Student: How does a small protein grip a site that mixes exposed hydrophobic side chains with charged groups and a glycine-rich loop? The target is shikimate kinase from Bacteroidota.

Its sequence: MKIFLVGYMGCGKSRMGKKLASKLERPFIDLDELIQTKHQATIPEIFAARGENGFREIERDTLQKSAIANNTIVSTGGGAPCFFDNMEWMNKNGLTIFIDPPEKVLADRLINAKAERPLIKGKSYDELLAFIHEKLAERRFFYEQAKIALKGVDLTVEEVVEAIEKENLEY

The starting 65-residue minibinder: MSEAVEKFVSYLEDGKFLNNPISPYSPEIYSAFKFLEKELKKFKTREEKKKFFLKVMLDVMSDED

A model of the two together, with the target as the first chain:
């Protein structure tokens, strides 16, 4: 069964996905990296060439039509669950895990990356918290459709494995 | 790909984006374009402007870690 990690930026999807894949001895794929490899271009370059709708169609097709092995751990970009039927498709084709740390944890992680993120560079901590709250409120409708939601501050790979095992016993 | 990026940078610098009363873009993309229109003027070379455009669009389009 495929495992899909969803969540907002700074939630640690790829870091946790790599740890989970190592722990379970399964392959790992970052969907954004797969898109960029298949198209031999960065995501902003794909946007410039194909527009916003073109990128989202490429994202959907890469997610739903790629030959991904059934035991693969897939981290998705934060937007992927929010477009088309992607979240519904992932729930039908695998186990979905929403990495949902507290908003203060997200803000702490993003403030440390502020120099790399021009859209948040000029924000105070409180402005960043408000920005995260507003954006996450828009996206929660999609992320909360995941089969598993995990709210830990310092979520461990062992906690994720325990949640997966518990979910499988209930099916 | 570089030519498509250059066309977008020129489009934003011309100010035509803000004069369009109906945006065909999502709110996130629209906000990024408003930000870029103001900030691109701070760079002196076309290469710096293109790099900054790509950096901002990466931020708004890909929100991984």
């Amino acid at each position: 069964m495929k495992i899909f990690l969803v969540g907002y930026m700074g939630c640690g999807k790829s870091r946790m996905g790599k740890k989970l894949a190592s722990k379970l001895e399964r392959p790992f794929i970052d969907l954004d990296e797969l898109i960029q490899t298949k198209h031999q271009a960065t995501i902003p370059e794909i946007f410039a060439a194909r527009g916003e709708n073109g990128f989202r169609e490429i994202e959907r097709d890469t997610l739903q039509k790629s030959a991904i092995a059934n035991n693969t751990i897939v981290s998705t970009g934060g937007g992927a669950p929010c477009f088309f039927d992607n979240m519904e498709w992932m729930n039908k084709n695998g186990l979905t895990i929403f990495i949902d740390p507290p908003e203060k944890v997200l803000a702490d992680r993003l403030i440390n990356a502020k120099a790399e993120r021009p859209l948040i560079k000029g924000k105070s901590y409180d402005e960043l918290l408000a920005f995260i709250h507003e954006k996450l409120a828009e996206r929660r409708f999609f992320y909360e459709q995941a089969k598993i939601a995990l709210k830990g501050v310092d979520l461990t790979v062992e906690e994720v494995v325990e949640a997966i095992e518990k979910e499988n016993l209930e099916y | 790909m570089s030519e498509a990026v250059e066309k977008f940078v020129s489009y934003l610098e011309d100010g035509k984006f803000l004069n369009n009363p109906i945006s065909p873009y999502s709110p996130e993309i629209y906000s990024a374009f408003k930000f870029l229109e103001k900030e691109l003027k701070k760079f002196k070379t076309r290469e710096e402007k293109k790099k900054f455009f790509l950096k901002v669009m990466l931020d708004v389009m890909s929100d991984e870690d």

Tutor: It has to cover the greasy surfaces while finding partners for the polar groups it buries. All structures and binding effects here are computed, not measured. Each step is compared with the parent, the best design so far.

Student: Does p.Met61Ser tend to improve or spoil binding?

Tutor: It tends to spoil it, in the prediction. Met61, in the binder's third helix, rests against target Ile43, Phe47 and Phe55. With serine, no reliable complex emerges, presumably because a small polar side chain cannot cover that patch.

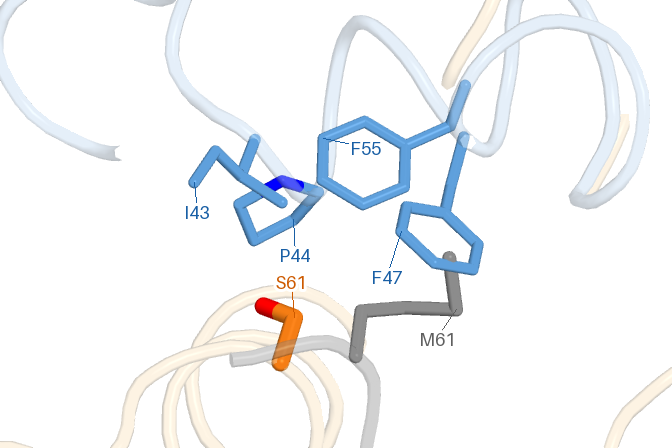
The p.Met61Ser swap near target Ile43, Phe47 and Phe55, with the old side chain gray, the new one orange and target residues blue. The close-ups each come from a single predicted structure, whose polar contacts are dashed; the description keeps to bonds found in a majority of the models.

Student: With p.Asp63Asn, would the complex be more or less stable?

Tutor: About equally stable, as modelled, so the parent stays. In the binder's tail, Asp63 bonds to the backbone of target Gly78 and pairs with Arg139. Asparagine loses both interactions but lies against Gly77 and Gly78, and its backbone bonds to Lys13, which may compensate.

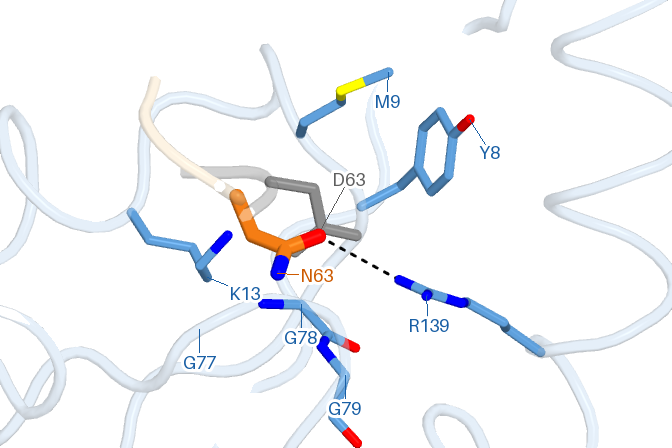
The p.Asp63Asn swap with target Lys13, Gly77, Gly78 and Arg139.

Student: In which direction does p.Asp59Gln push binding?

Tutor: Upward, by prediction, and it is kept. This third-helix residue gives up its salt bridge to target Arg117 and its contact with Pro118, but still touches Arg117 and hydrogen-bonds to the Leu119 backbone. Binder Tyr25 also gains contact with target Phe47. Perhaps a neutral amide is cheaper to bury beside that loop.

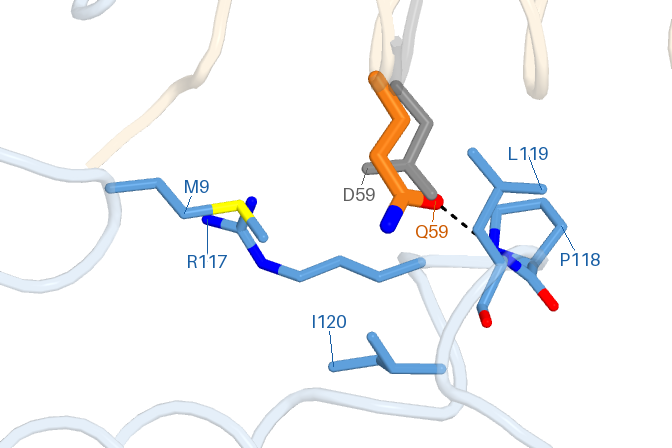
The p.Asp59Gln swap beside target Arg117, Pro118 and Leu119.

Student: Can a variant with p.Lys55Glu, p.Leu58Met and p.Glu64Asn out-bind the parent?

Tutor: It is predicted to, and all three carry forward. In the third helix, Glu55 only grazes target Pro118, where lysine lay against Glu116 and Pro118, while Met58 extends from Pro44 to Ile43. In the tail, Asn64 adds hydrogen bonds to target Asp30 and Asp32, acids that would tend to repel glutamate. No single swap can take the credit.

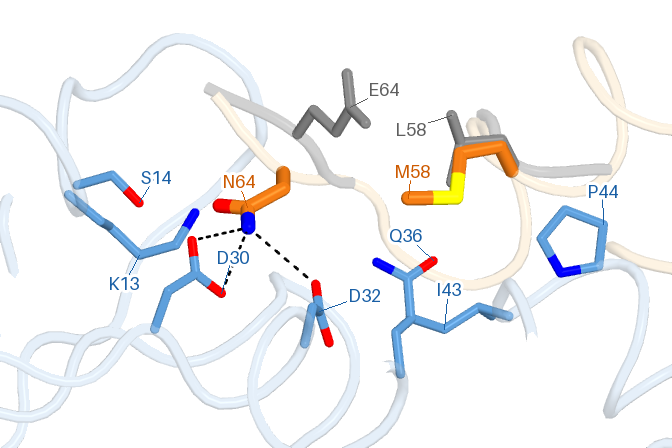
The p.Glu64Asn and p.Leu58Met swaps with target Asp30, Asp32, Ile43 and Pro44.

Student: If p.Ile29Val were the only difference, would binding remain the same?

Tutor: No, predicted binding falls sharply. Ile29, in the binder's second helix, touches target Phe47 and Glu52, and the valine variant finds no dependable placement. Losing a methyl group may loosen packing in this parent, though the contacts don't explain so large a drop.

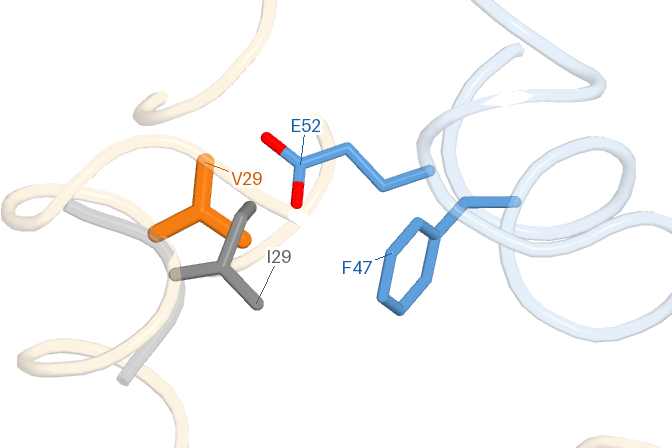
The p.Ile29Val variant laid onto the parent's pose, beside target Phe47 and Glu52.

Student: Do p.Phe8Tyr, p.Glu55Lys and p.Asp65Glu together improve binding?

Tutor: No, they are roughly neutral in the prediction, and are dropped. Tyr8, in the first helix, keeps phenylalanine's contacts with target Phe47 and Ala48. Lys55 regains Glu116 and bonds to the Ala115 backbone. At the binder's tip, Asp65 pairs with target Lys13 and bonds to the backbone from Gly12 to Ser14, whereas glutamate makes just a backbone link to Gly10. Binder residues 63 and 64 pick up new bonds, so gains may offset losses.

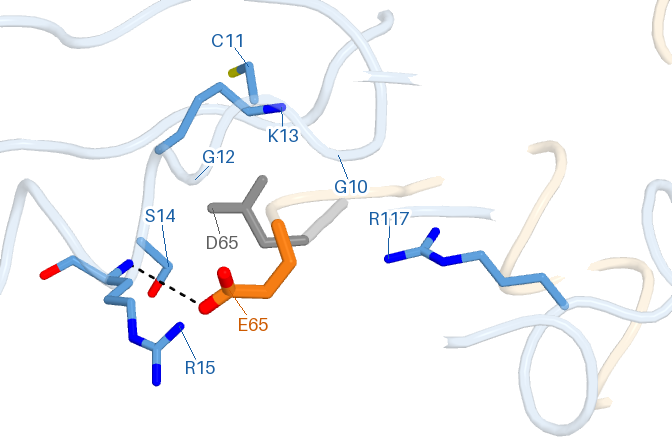
The p.Asp65Glu swap at target Gly10, Gly12, Lys13 and Ser14.

Student: Does p.Glu28Asp tend to help or harm binding?

Tutor: It is predicted to help, and joins the parent. This second-helix acid still pairs with target Lys135 and still sits near the like-charged Glu138, but the shorter side chain also pairs with Arg139. That may account for the gain here.

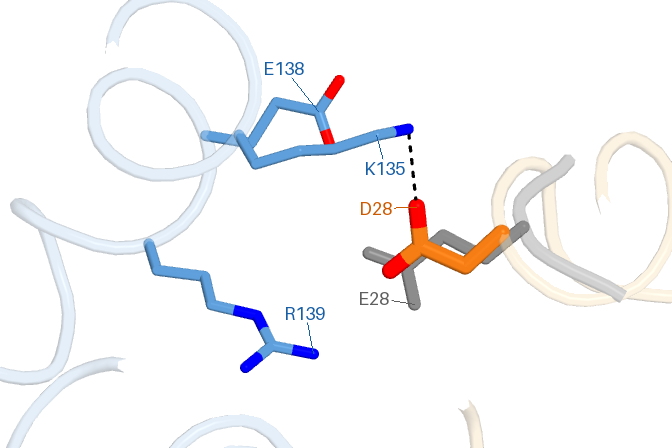
The p.Glu28Asp swap with target Lys135, Glu138 and Arg139.

Student: Would p.Met61Leu make the complex more or less stable?

Tutor: More stable, as computed, so it is kept. Leucine retains target Ile43, Phe47 and Phe55, and its backbone now bonds to Arg56. Binder Tyr25, whose contact comes and goes, meets Phe47 again. A less flexible hydrophobic side chain may fill this patch at lower cost.

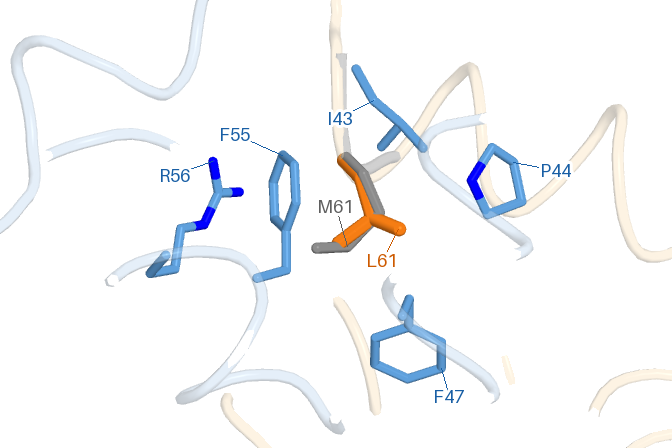
The p.Met61Leu swap among target Ile43, Phe47, Phe55 and Arg56.

Student: Which way do p.Val5Ala, p.Glu55Lys, p.Met57Ser and p.Leu61Tyr push binding?

Tutor: Steeply downward in the prediction, leaving no credible complex. In the parent, Val5 touches target Glu45, Glu55 grazes Pro118, Met57 covers Pro44 and Phe47, and Leu61 fills its patch. Removing hydrophobic cover at 57 while adding a bulky polar ring at 61 is a plausible cause, but neither is isolated.

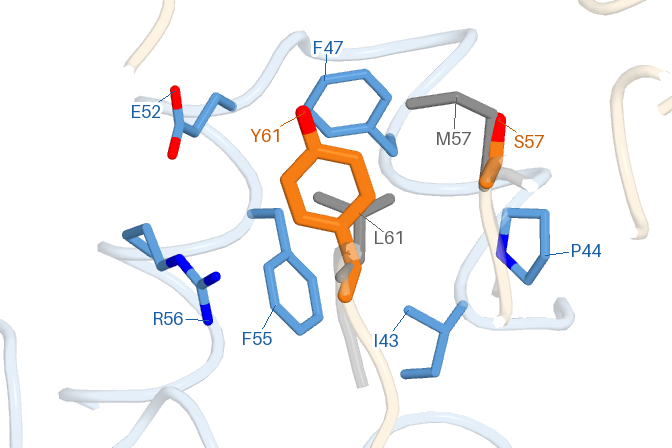
The p.Leu61Tyr and p.Met57Ser swaps near target Ile43, Pro44, Phe47 and Phe55.

Student: Can p.Asp65Tyr out-bind the parent?

Tutor: No, its predicted binding falls short. Aspartate pairs with target Lys13 and bonds to backbone groups from Gly10 to Ser14, while tyrosine only brushes Gly10 and Arg117. Such glycine-rich kinase loops typically cradle phosphate, so a carboxylate probably suits this one better than an aromatic ring.

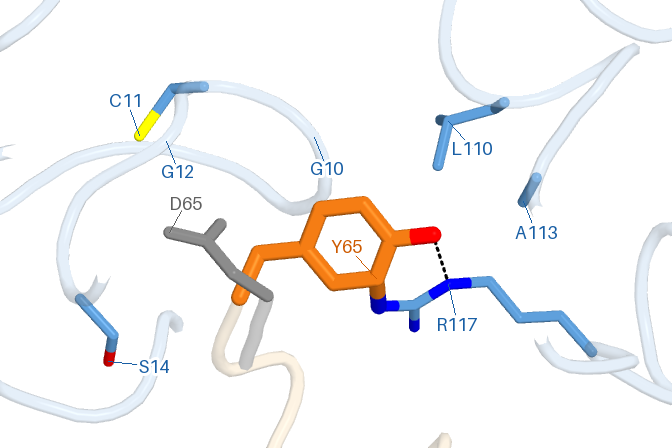
The p.Asp65Tyr swap near target Gly10, Gly12, Ser14 and Arg117.

Student: With p.Ala4Pro, p.Phe8Met, p.Ile29Val and p.Leu54Lys, would binding stay the same?

Tutor: No, it is predicted to increase, and all four are kept. In the first helix, Pro4 still touches target Ala48 and Ala49, and Met8 touches Phe47 and Ala48. Lys54, in the third helix, keeps Pro44 and adds a salt bridge to Glu45, though its share is unknown. Val29 now holds isoleucine's contacts, so its earlier cost seems to depend on the surrounding sequence.

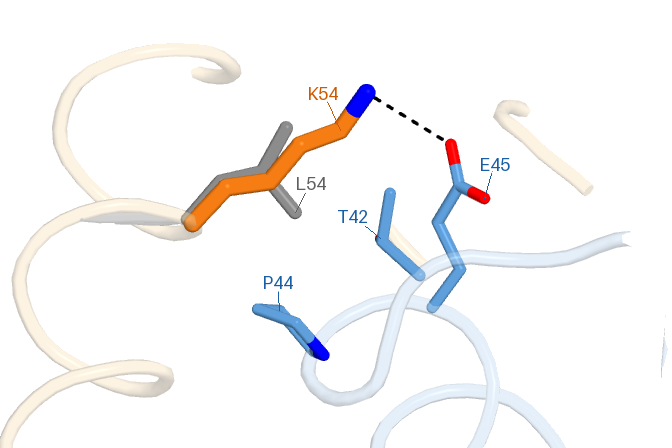
The p.Leu54Lys swap beside target Pro44 and Glu45.

Student: Do p.Pro27Lys, p.Asp28Glu and p.Lys54Met improve binding?

Tutor: No, the modelled effect is about neutral, and the parent stands. Position 27, in the second helix, has no lasting target contact either way, and Glu28 keeps the Lys135 pairing. Met54 retains Pro44 but loses Glu45, suggesting that this salt bridge is dispensable.

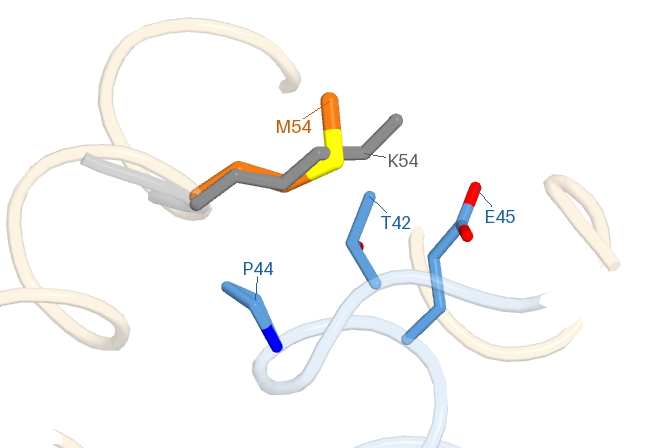
The p.Lys54Met swap beside target Pro44 and Glu45.

Student: Does p.Asp28Glu alone tend to improve or spoil binding?

Tutor: It seems to do neither in the prediction, so aspartate stays. Both acids pair with target Lys135 and lie near Glu138. In this parent aspartate no longer pairs with Arg139, which may be why its earlier advantage disappears.

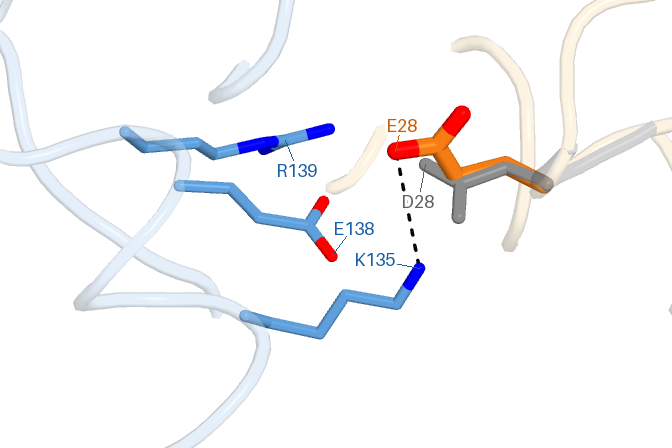
The p.Asp28Glu swap with target Lys135, Glu138 and Arg139.

Student: Would the complex be more or less stable with p.Asn19Lys?

Tutor: About as stable, by computation, and the swap is set aside. Neither side chain at this binder loop position makes a persistent target contact.

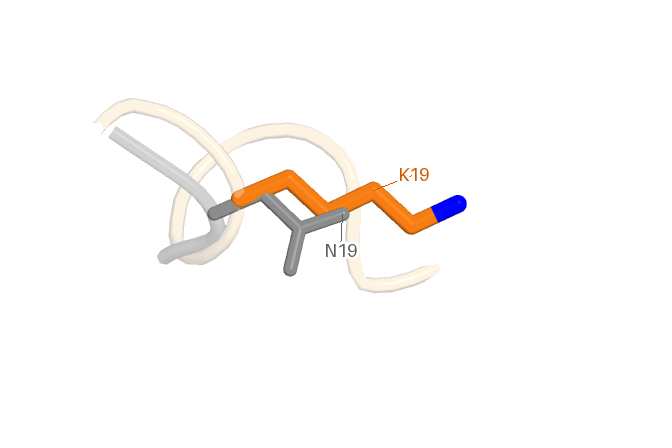
The p.Asn19Lys swap, with no target residue close enough to draw.

Student: In which direction do p.Val29Asn, p.Glu55Arg, p.Val60Pro and p.Asp65Leu move binding?

Tutor: Far downward, as predicted, with no trustworthy bound arrangement. Asparagine puts a polar group where Val29 meets target Phe47. Glu55 and Val60 make only glancing contacts, but proline could disrupt the third helix. Leucine removes the side chain charge from Asp65, here bonded to the target Gly10 backbone. Any of these might contribute.

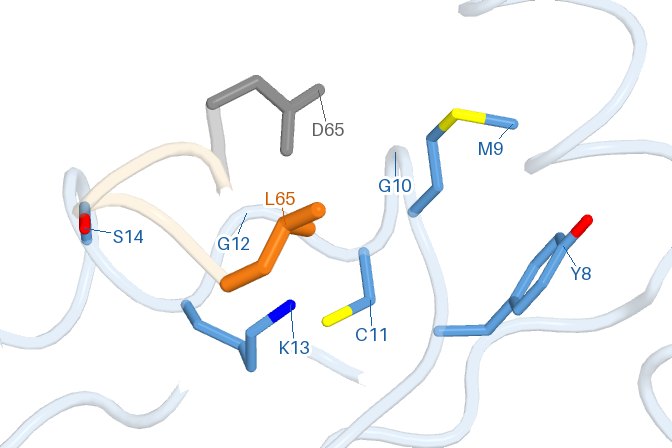
The p.Asp65Leu swap, with the variant laid onto the parent's pose, near target Gly10, Gly12 and Lys13.

Student: Can p.Pro27Lys by itself out-bind the parent?

Tutor: No, they tie in the prediction, so proline stays. Proline has no stable target contact, while lysine this time pairs with target Glu134 and Glu138. Binder Met1 meanwhile loses target Ala41 and Glu45. The changes may cancel, or exposed salt bridges may add little.

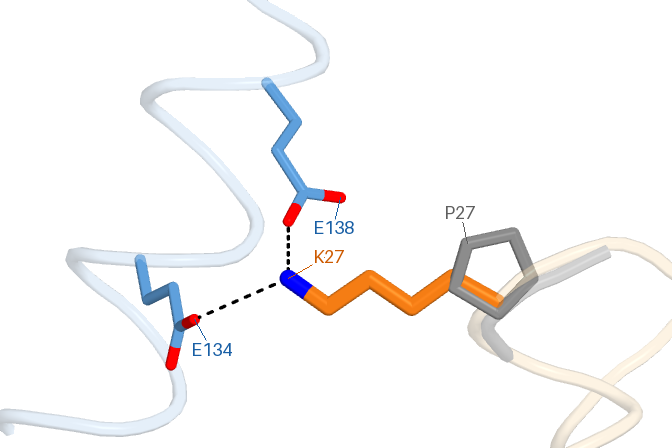
The p.Pro27Lys swap with target Glu134 and Glu138.

Student: If p.Ser31Glu and p.Glu37His were the only differences, would binding remain the same?

Tutor: No, computed binding rises, and both are kept. Neither second-helix position holds a target contact before or after. Elsewhere, binder Phe53 gains target Ala48, and binder Met8 loses Phe47. The contacts don't clearly explain the gain, which may be indirect.

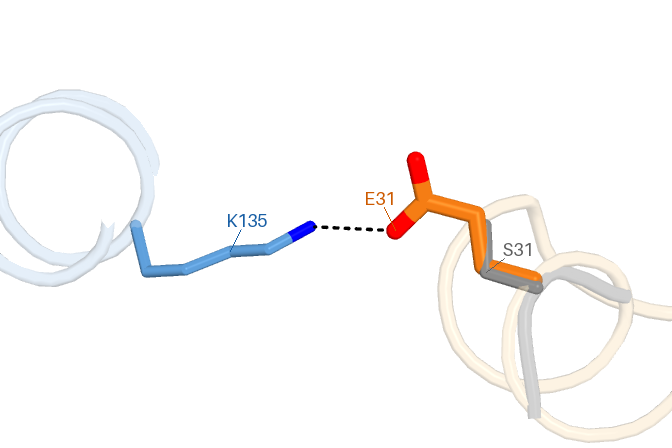
The p.Ser31Glu swap near target Lys135.

Student: Do p.Pro24Ser, p.Val29Phe, p.Leu61Phe and p.Asn64Glu improve binding?

Tutor: No, they make predicted binding much worse. Loop position 24 stays out of contact, the phenylalanines touch the same hydrophobic residues as before, and Glu64 keeps the backbone bond to target Arg117. However, binder Asp63 loses target Gly78 and Arg139, and Asp65 loses its packing against Lys13. Bulkier rings or the added charge may displace the tail.

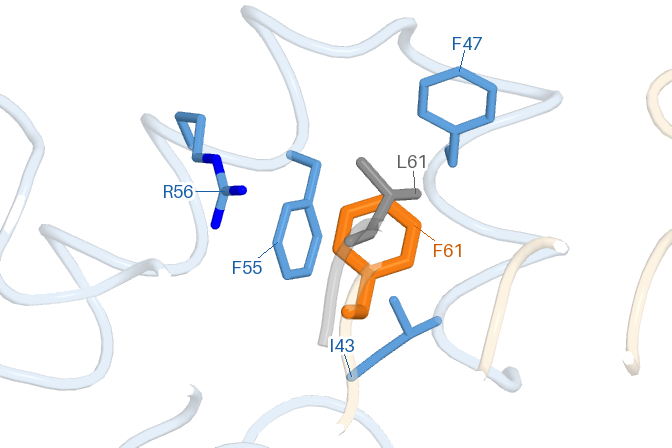
The p.Leu61Phe swap among target Ile43, Phe47, Phe55 and Arg56.

Student: Which design comes out best overall?

Tutor: The parent that gained p.Ser31Glu and p.Glu37His, which is predicted to bind far better than the start.

Its sequence: MSEPVEKMVSYLEDGKFLNNPISPYSPDVYEAFKFLHKELKKFKTREEKKKFFKEVMMQVLSDND

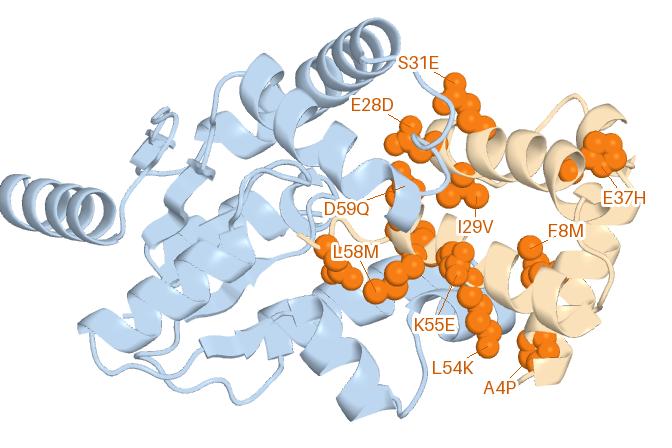
The final complex, with the target pale blue, the binder pale orange and side chains that differ from the start as orange spheres.

Student: So what does this target want from a binder?

Tutor: The predictions favor hydrophobic cover over target Ile43, Pro44, Phe47 and Phe55, supplied by leucine at binder position 61, methionines at 57 and 58, and isoleucine or, depending on context, valine at 29. Binder Phe35, Phe52 and Val56 cover the target's Pro118 and Leu119 loop, though none is varied here. Beside that loop, glutamine is favored over aspartate at 59.

They also favor an acid at binder position 65 for the glycine-rich loop, and every design keeps one at 28, by target Lys135. The salt bridges from 27, 54 and 63 appear optional. Avoid serine at 61 and tyrosine at 65. Be wary, too, of aromatic rings at 29 or 61, polar residues at 29 or 57, and proline at 60, although these lower predicted binding only as parts of combined swaps.